Engineer: The target is the ribosome maturation factor RimP N-terminal domain-containing protein from Lachnospiraceae: MRHEIKKIAKITDELTTFFLEYNAKIVEIKLEETGENKIISVLAKQIDNVDEVIKEIKEHLSYERAIEMEEYYWELTGESECHDGLSLVGVMVDEASLDYSIEDSFVYVELIRKHEVQRKKK

The starting nanobody, numbered sequentially: QVQLQESGGGLVQAGGSLRLSCAASGRTLSFRSMGWFRQAPGKEREFVAAVSWSDGSTYNADSVKGRFTISRDNAKNTVSLQMNSLKPEDTAVYYCAASYEDILSDGTLKYWGQGTQVTVSS

Predicted complex (target, then binder):
């Protein structure tokens, strides 16, 4: 319980820091609990360089691949001097999804963290 | 790419009813709100009705209150608009809209459908 709350807070901290470093002018964060899942959603708006933000998210936080979850573990155990908050977020969540609009200058990220029993034991 | 697909438009006599549907196709995240706007010839696009997924609340424009009912469908990212007691002034192109914001309004960042024509004859 205590560790779970701090982990959720860490995820939001890393996402907020990331978007603010890319000069998003509005960052909306929503934390929801639905059944066995915790859902963390971030809508970042008015981003000058949406293309760069999307690139960074795809590089460090991939939605679609089990192989990429394995690669996240590898990158996390590597030696990065940059604050790789997105890579850490990827290890802490079970699913990550990205949507965006270059034309409307927004990025939306949805993270799903399932009940800790399955994630913590292996 | 997200694409919203409307259906159910057509020609109907005054006093009649129509049911519009809208569904997101392709791989997509869960929208937080969906709804309908309409645009009559020579007029600005105006809000009609919306539903929020966070609490299930619905909102109707005053001009359609009591006559139109928006509802969520069982399918993900799917809404329907039941239009009863139709009037000639309801004639417009009806656009589905979806957003990652909880409240769907004129200023909300949203995805748009292609539109479906509703024509109400006297």
């Amino acid at each position: 319980m205590r560790h779970e709350i701090k982990k959720i807070a860490k995820i939001t901290d890393e996402l907020t820091t990331f978007f603010l470093e890319y000069n998003a002018k509005i960052v909306e964060i929503k934390l929801e609990e639905t059944g066995e899942n915790k859902i963390i959603s971030v809508l970042a708006k008015q981003i000058d360089n949406v293309d760069e933000v999307i690139k960074e998210i795809k590089e460090h936080l991939s939605y679609e691949r089990a192989i990429e979850m394995e690669e996240y573990y590898w990158e996390l155990t590597g030696e990065s001097e940059c604050h790789d908050g997105l890579s850490l977020v990827g290890v802490m969540v079970d699913e990550a999804s990205l949507d965006y609009s270059i034309e409307d200058s927004f990025v939306y990220v949805e993270l799903i963290r399932k009940h800790e029993v399955q994630r913590k034991k292996k | 790419q997200v694409q919203l697909q409307e259906s159910g438009g057509g020609l109907v006599q005054a006093g009649g009813s129509l049911r519009l549907s809208c569904a997101a196709s392709g791989r997509t995240l869960s929208f937080r709100s969906m709804g309908w706007f309409r645009q009559a010839p020579g007029k600005e696009r105006e809000f009609v009705a919306a539903v929020s997924w966070s609490d299930g609340s619905t909102y109707n424009a005053d001009s359609v209150k009591g006559r139109f009912t928006i509802s969520r469908d069982n399918a993900k990212n799917t809404v329907s608009l039941q239009m009863n007691s139709l009037k000639p002034e309801d004639t417009a192109v009806y656009y589905c809209a979806a957003s990652y914001e909880d409240i769907l309004s004129d200023g909300t960042l949203k995805y748009w459908g292609q539109g479906t024509q509703v024509t109400v004859s006297s």

Analyst: All structures and binding effects here are computed, not measured.

Engineer: Binder Ser54 grazes target Lys30, and binder Asp102 forms a salt bridge with it. Weaker or stronger: the binder with lysine in place of Ser54 and serine in place of Asp102?

Analyst: Much weaker, by prediction, with no reliable pose. Removing an acid and adding a positive charge near that lysine may both hurt. The starting design remains our template, the best so far.

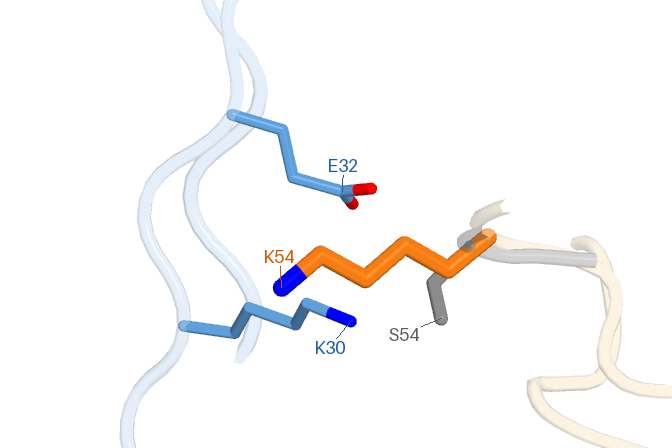
Lysine in place of binder Ser54, overlaid on the template pose near target Lys30 and Glu32, with the old side chain gray, the new orange and target residues blue. Here and below, any dashes link polar atoms that lie close in one sampled model; the text goes by what most predictions agree on, which may be fewer bonds.

Engineer: Binder Tyr100 and Tyr111 both hydrogen-bond to target Asp99 and touch Phe106. The former also contacts target Tyr108, the latter the backbone of target Tyr100. Are phenylalanine in place of binder Tyr100 and proline in place of Tyr111 favourable?

Analyst: Strongly unfavourable: no convincing complex is predicted. Both hydroxyls disappear, and proline may distort the backbone.

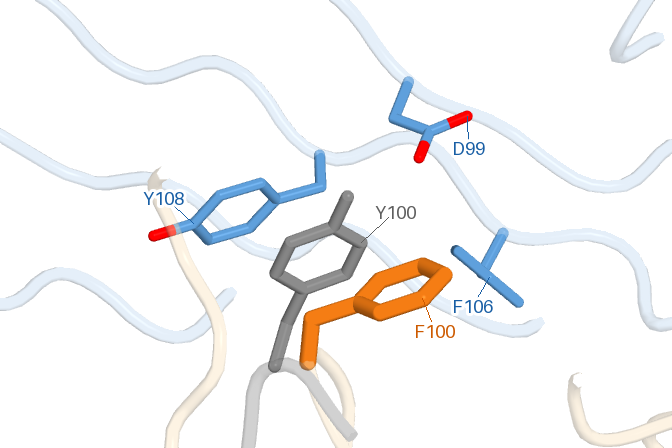
Phenylalanine in place of binder Tyr100, overlaid near target Asp99, Phe106 and Tyr108.

Engineer: Binder Arg27 has no stable contact, while Glu101 pairs with target Lys45 and rests on Leu43, near Glu28. Up, down or flat: binding with asparagine in place of Arg27 and lysine in place of Glu101?

Analyst: Sharply down in the prediction, with no settled pose. The charge reversal plausibly turns attraction to target Lys45 into repulsion.

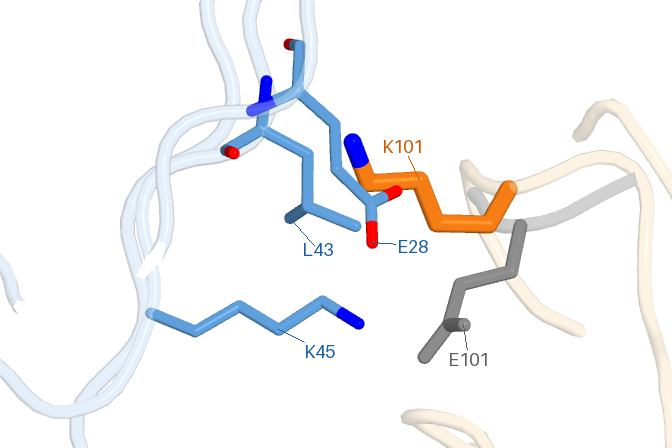
Lysine in place of binder Glu101, overlaid near target Glu28, Leu43 and Lys45.

Engineer: Binder Leu29 lies against target Ser97, Leu98, Asp99, Tyr108 and Glu110, and binder Leu109 against target Lys45 and Phe106. Where do lysine in place of Leu29 and aspartate in place of Leu109 leave us?

Analyst: Far behind the template, without a dependable predicted complex. Charged groups probably suit these packing sites poorly.

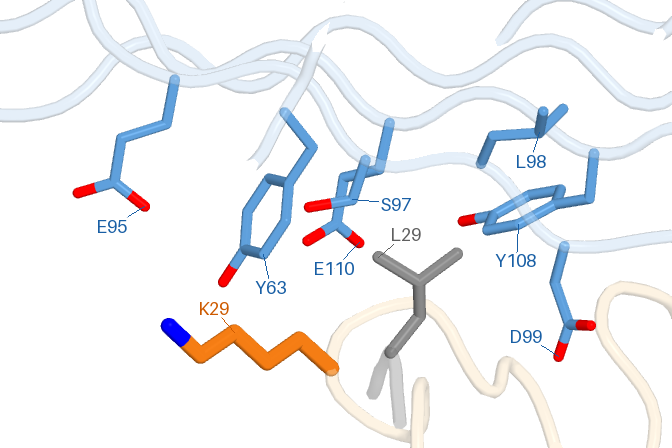
Lysine in place of binder Leu29, overlaid near target Ser97, Leu98, Asp99, Tyr108 and Glu110.

Engineer: Back to the binder tyrosines bonded to target Asp99. Do phenylalanine in place of Tyr100 and tryptophan in place of Tyr111 impair binding?

Analyst: Yes, severely, the prediction says, leaving no clear pose. Keeping both positions aromatic is not enough. The missing hydroxyls or tryptophan's bulk could be responsible.

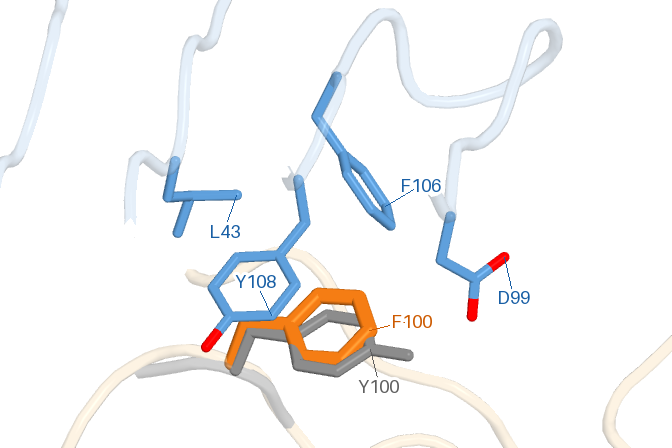
Phenylalanine in place of binder Tyr100, overlaid near target Leu43, Asp99, Phe106 and Tyr108.

Engineer: Binder Leu29 sits on the target's strands around Leu98 and Tyr108, while binder Thr108 makes no lasting contact. Weaker or stronger with proline in place of Leu29 and alanine in place of Thr108?

Analyst: Predicted stronger, so both enter the template. Proline keeps leucine's contacts, and alanine makes none. Binder Ser30 gains hydrogen bonds to target Glu110, and binder Arg32 leaves target Lys30 and Glu32 for a salt bridge with Glu28. The CDR1 loop may sit better, though neither mutation can be credited alone.

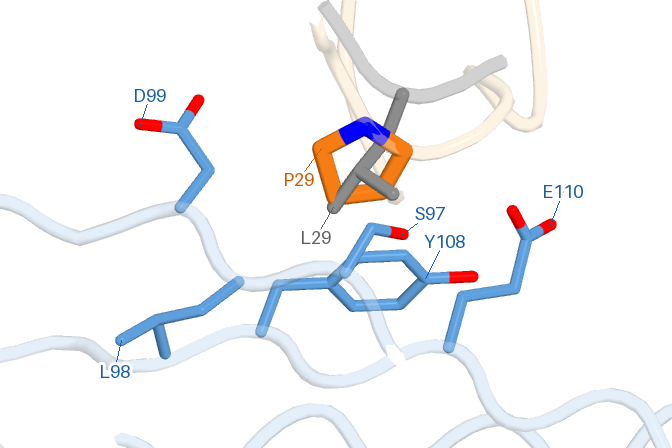
Proline in place of binder Leu29, with target Ser97, Leu98, Asp99, Tyr108 and Glu110.

Engineer: Binder Ser54 skims target Lys30, and binder Tyr100 meets target Asp99, Phe106 and Tyr108. Are glutamate in place of Ser54 and isoleucine in place of Tyr100 favourable?

Analyst: Very unfavourable by prediction, and the pose is uncertain. Isoleucine lacks tyrosine's ring and hydroxyl, which may outweigh any attraction between the glutamate and target Lys30.

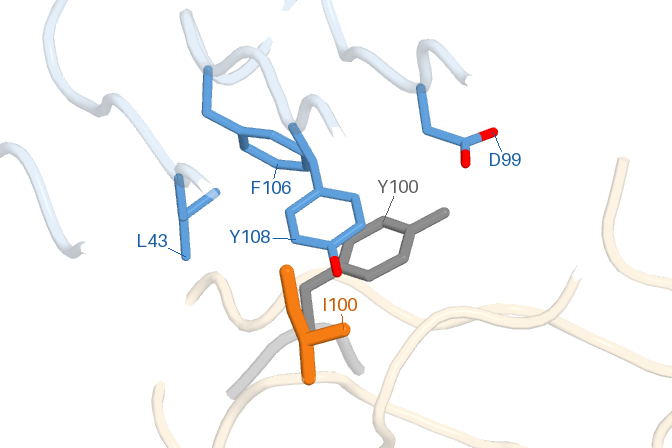
Isoleucine in place of binder Tyr100, with target Leu43, Asp99, Phe106 and Tyr108.

Engineer: Binder Pro29 covers the patch around target Leu98, and binder Trp53 has no regular partner. Up, down or flat with leucine in place of each?

Analyst: Predicted flat, so the template stands. Leu29 reaches the same residues, Leu53 touches nothing steadily, and binder Lys76 loses a salt bridge to target Glu110. Either nonpolar residue seems acceptable at 29.

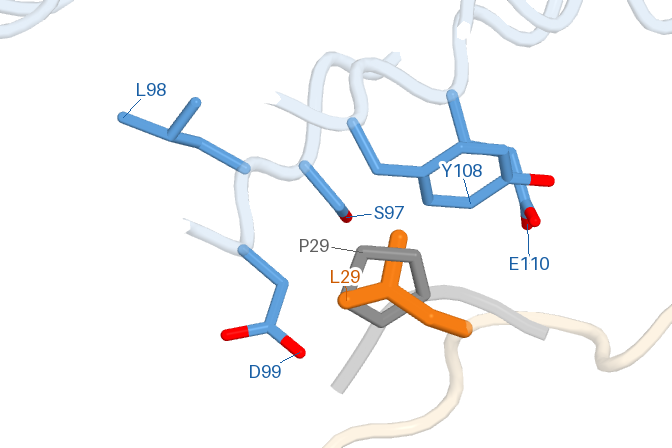
Leucine in place of binder Pro29, with target Ser97, Leu98, Asp99, Tyr108 and Glu110.

Engineer: Binder Pro29 touches target Glu110, which binder Ser30 hydrogen-bonds through backbone and side chain. Where does a variant with arginine in place of Pro29 and tyrosine in place of Ser30 stand?

Analyst: Far behind, with no trustworthy pose predicted. Despite the target's nearby acids, two large side chains may crowd this close contact.

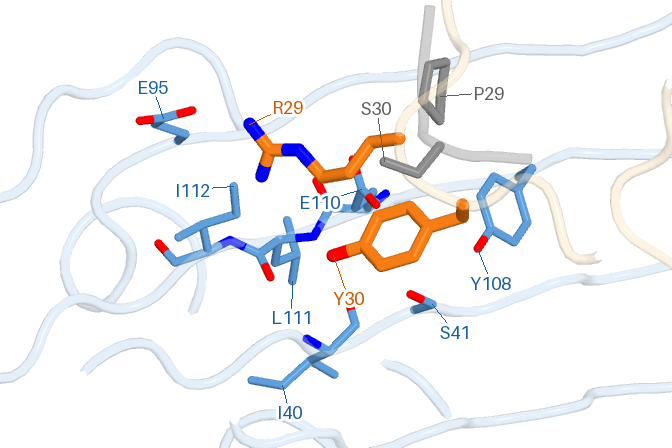
Arginine in place of binder Pro29 and tyrosine in place of Ser30, overlaid near target Glu95, Tyr108 and Glu110.

Engineer: Binder Ser30 holds target Glu110, and binder Tyr111 bonds to target Asp99 and touches Phe106. Do glycine in place of Ser30 and leucine in place of Tyr111 impair binding?

Analyst: No, predicted binding is about unchanged, and the template stays. Glycine retains the backbone bond, and leucine the Phe106 contact. Binder Arg32 loses its salt bridge, while binder Val2 gains packing and a backbone bond with target Asp99, perhaps compensating. Neither hydroxyl looks essential here.

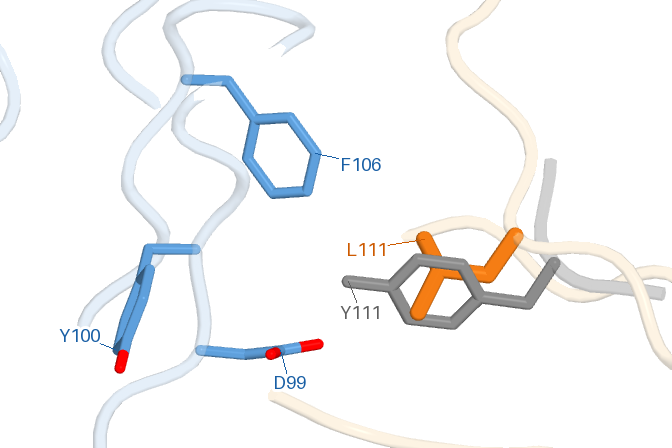
Leucine in place of binder Tyr111, with target Asp99, Tyr100 and Phe106.

Engineer: Binder Leu109 now leans on target Asp104 and Phe106, and binder Tyr111 on Phe106 while bonding to Asp99. Weaker or stronger with phenylalanine in place of Leu109 and histidine in place of Tyr111?

Analyst: Predicted much weaker, with no credible pose. Phenylalanine may be too bulky, or histidine may replace tyrosine poorly.

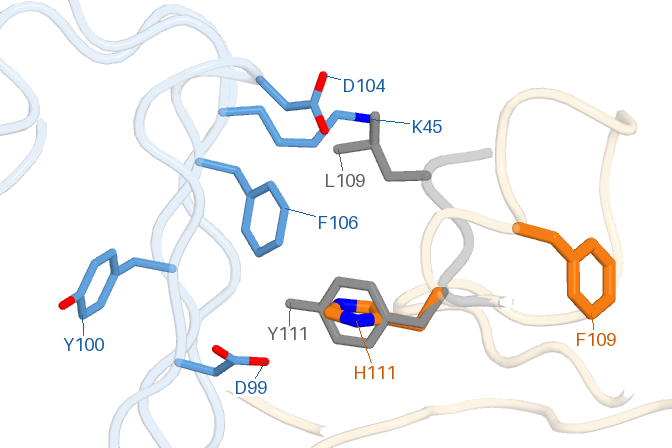
Phenylalanine in place of binder Leu109 and histidine in place of Tyr111, overlaid near target Asp99, Asp104 and Phe106.

Engineer: Binder Arg32 pairs with target Glu28, and binder Tyr111 contacts target Asp99 and Phe106. Are proline in place of Arg32 and lysine in place of Tyr111 favourable?

Analyst: Favourable by prediction, and both join the template. Proline only brushes target Lys30 and Tyr108. Lysine forms a salt bridge with target Asp99 and a hydrogen bond to the backbone of target Tyr100, plausibly driving the gain. Binder Gln1, Val2 and Tyr100 also pick up packing on target Tyr100, Asp99 and Leu43, respectively.

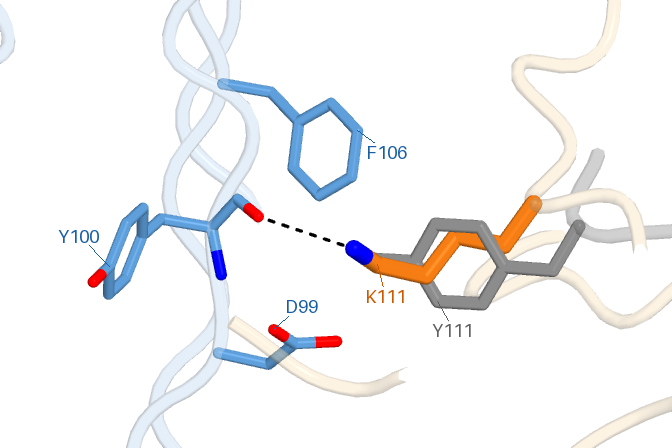
Lysine in place of binder Tyr111, with target Asp99, Tyr100 and Phe106.

Engineer: Binder Pro32 has only those glancing contacts, and binder Ser52 no steady ones. Up, down or flat with arginine in place of Pro32 and asparagine in place of Ser52?

Analyst: Up in the prediction, and both carry forward. Neither new residue holds the target, and binder Tyr100 loses target Leu43, so contacts don't explain the gain. Restoring arginine does suggest that the previous improvement need not depend on proline.

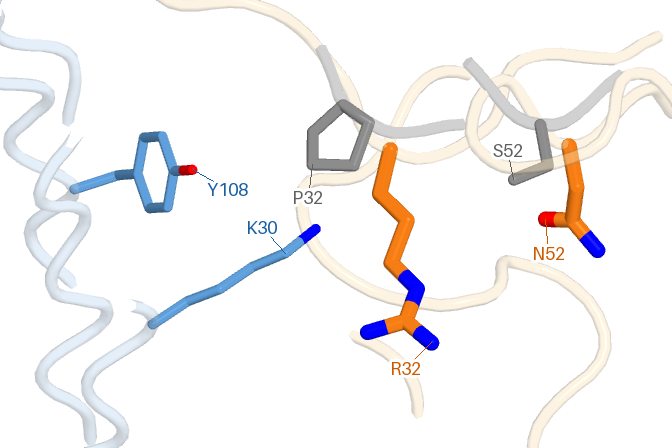
Arginine in place of binder Pro32 and asparagine in place of Ser52, with target Lys30 and Tyr108.

Engineer: Binder Phe31 grazes target Asp99, and binder Glu101 engages target Lys45 and Leu43. How do asparagine in place of Phe31 and tyrosine in place of Glu101 compare with the template?

Analyst: Far behind it by prediction, with the pose unresolved. Tyrosine cannot form the salt bridge, and losing phenylalanine might also unsettle CDR1.

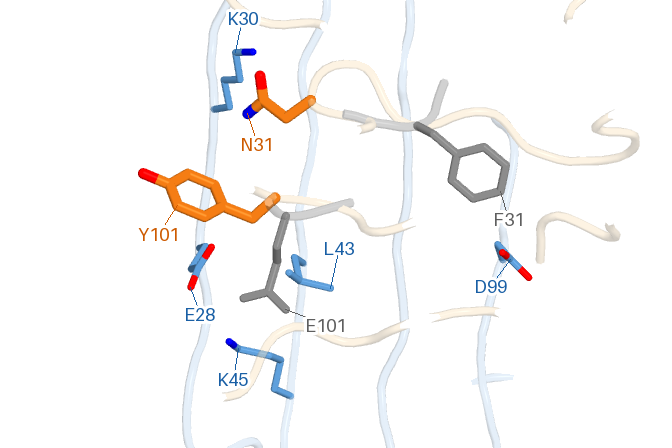
Tyrosine in place of binder Glu101 and asparagine in place of Phe31, overlaid near target Leu43, Lys45 and Asp99.

Engineer: Binder Tyr100 bonds to target Asp99 amid aromatic contacts, and Glu101 pairs with target Lys45. Do leucine in place of Tyr100 and isoleucine in place of Glu101 impair binding?

Analyst: Yes, heavily: no firm pose is predicted. Nonpolar packing apparently cannot replace the hydrogen bond and salt bridge.

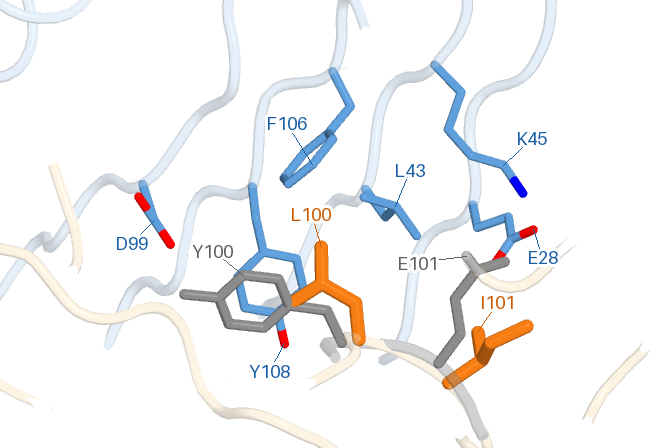
Leucine in place of binder Tyr100 and isoleucine in place of Glu101, overlaid near target Lys45, Asp99, Phe106 and Tyr108.

Engineer: Binder Glu101 contacts target Lys45 and Leu43, while binder Lys111 holds target Asp99 and the backbone of target Tyr100. Weaker or stronger with aspartate in place of Glu101 and asparagine in place of Lys111?

Analyst: Predicted much weaker. Aspartate keeps the salt bridge but loses target Leu43, which binder Tyr100 now touches. Asparagine hardly reaches target Asp99, and binder Gln1 loses its backbone bond to target Tyr100. Shorter reach at either position, or the lost positive charge, could explain it.

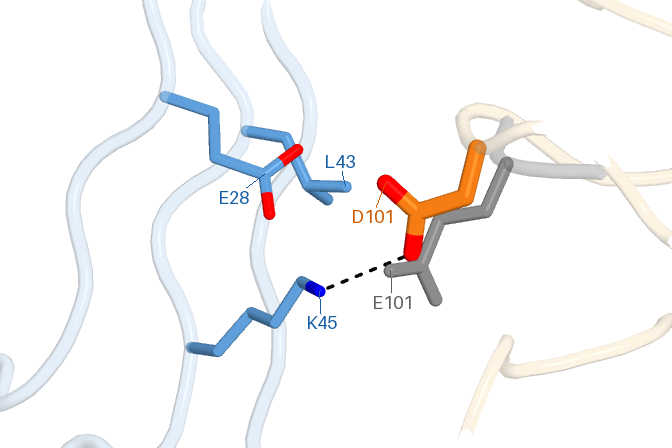
Aspartate in place of binder Glu101, with target Glu28, Leu43 and Lys45.

Engineer: Which design comes out best?

Analyst: The template carrying Pro29, Asn52, Ala108 and Lys111, predicted to bind far better than the start, with a confidently modelled interface: QVQLQESGGGLVQAGGSLRLSCAASGRTPSFRSMGWFRQAPGKEREFVAAVNWSDGSTYNADSVKGRFTISRDNAKNTVSLQMNSLKPEDTAVYYCAASYEDILSDGALKKWGQGTQVTVSS

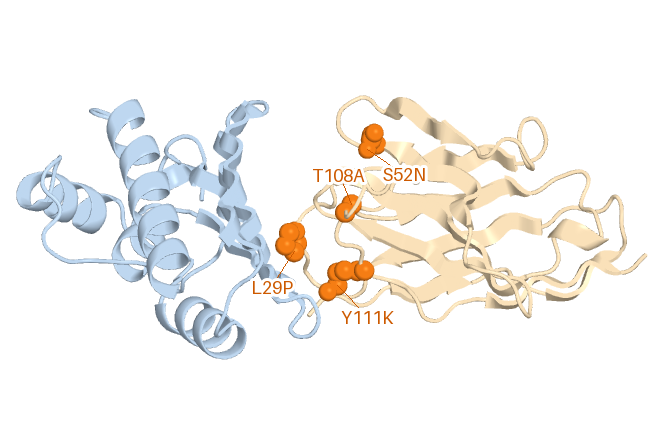
The final complex, with the target pale blue, the binder pale orange and side chains differing from the start as orange spheres.

Engineer: What does this target want from a binder?

Analyst: The predictions favour surrounding target Asp99 with a hydrogen-bonding tyrosine at binder position 100, lysine at 111 and the binder's Val2. That tyrosine also packs against target Phe106 and Tyr108. They favour glutamate at binder 101 for target Lys45 and Leu43, leucine at 109 against target Phe106, proline or leucine at 29, and a small residue at 30 whose backbone bonds to target Glu110.

They argue against replacing binder Tyr100 or Glu101, putting long positive side chains at 29, or adding charge or bulk at 109. Because mutations come in pairs, each single-position preference remains an inference.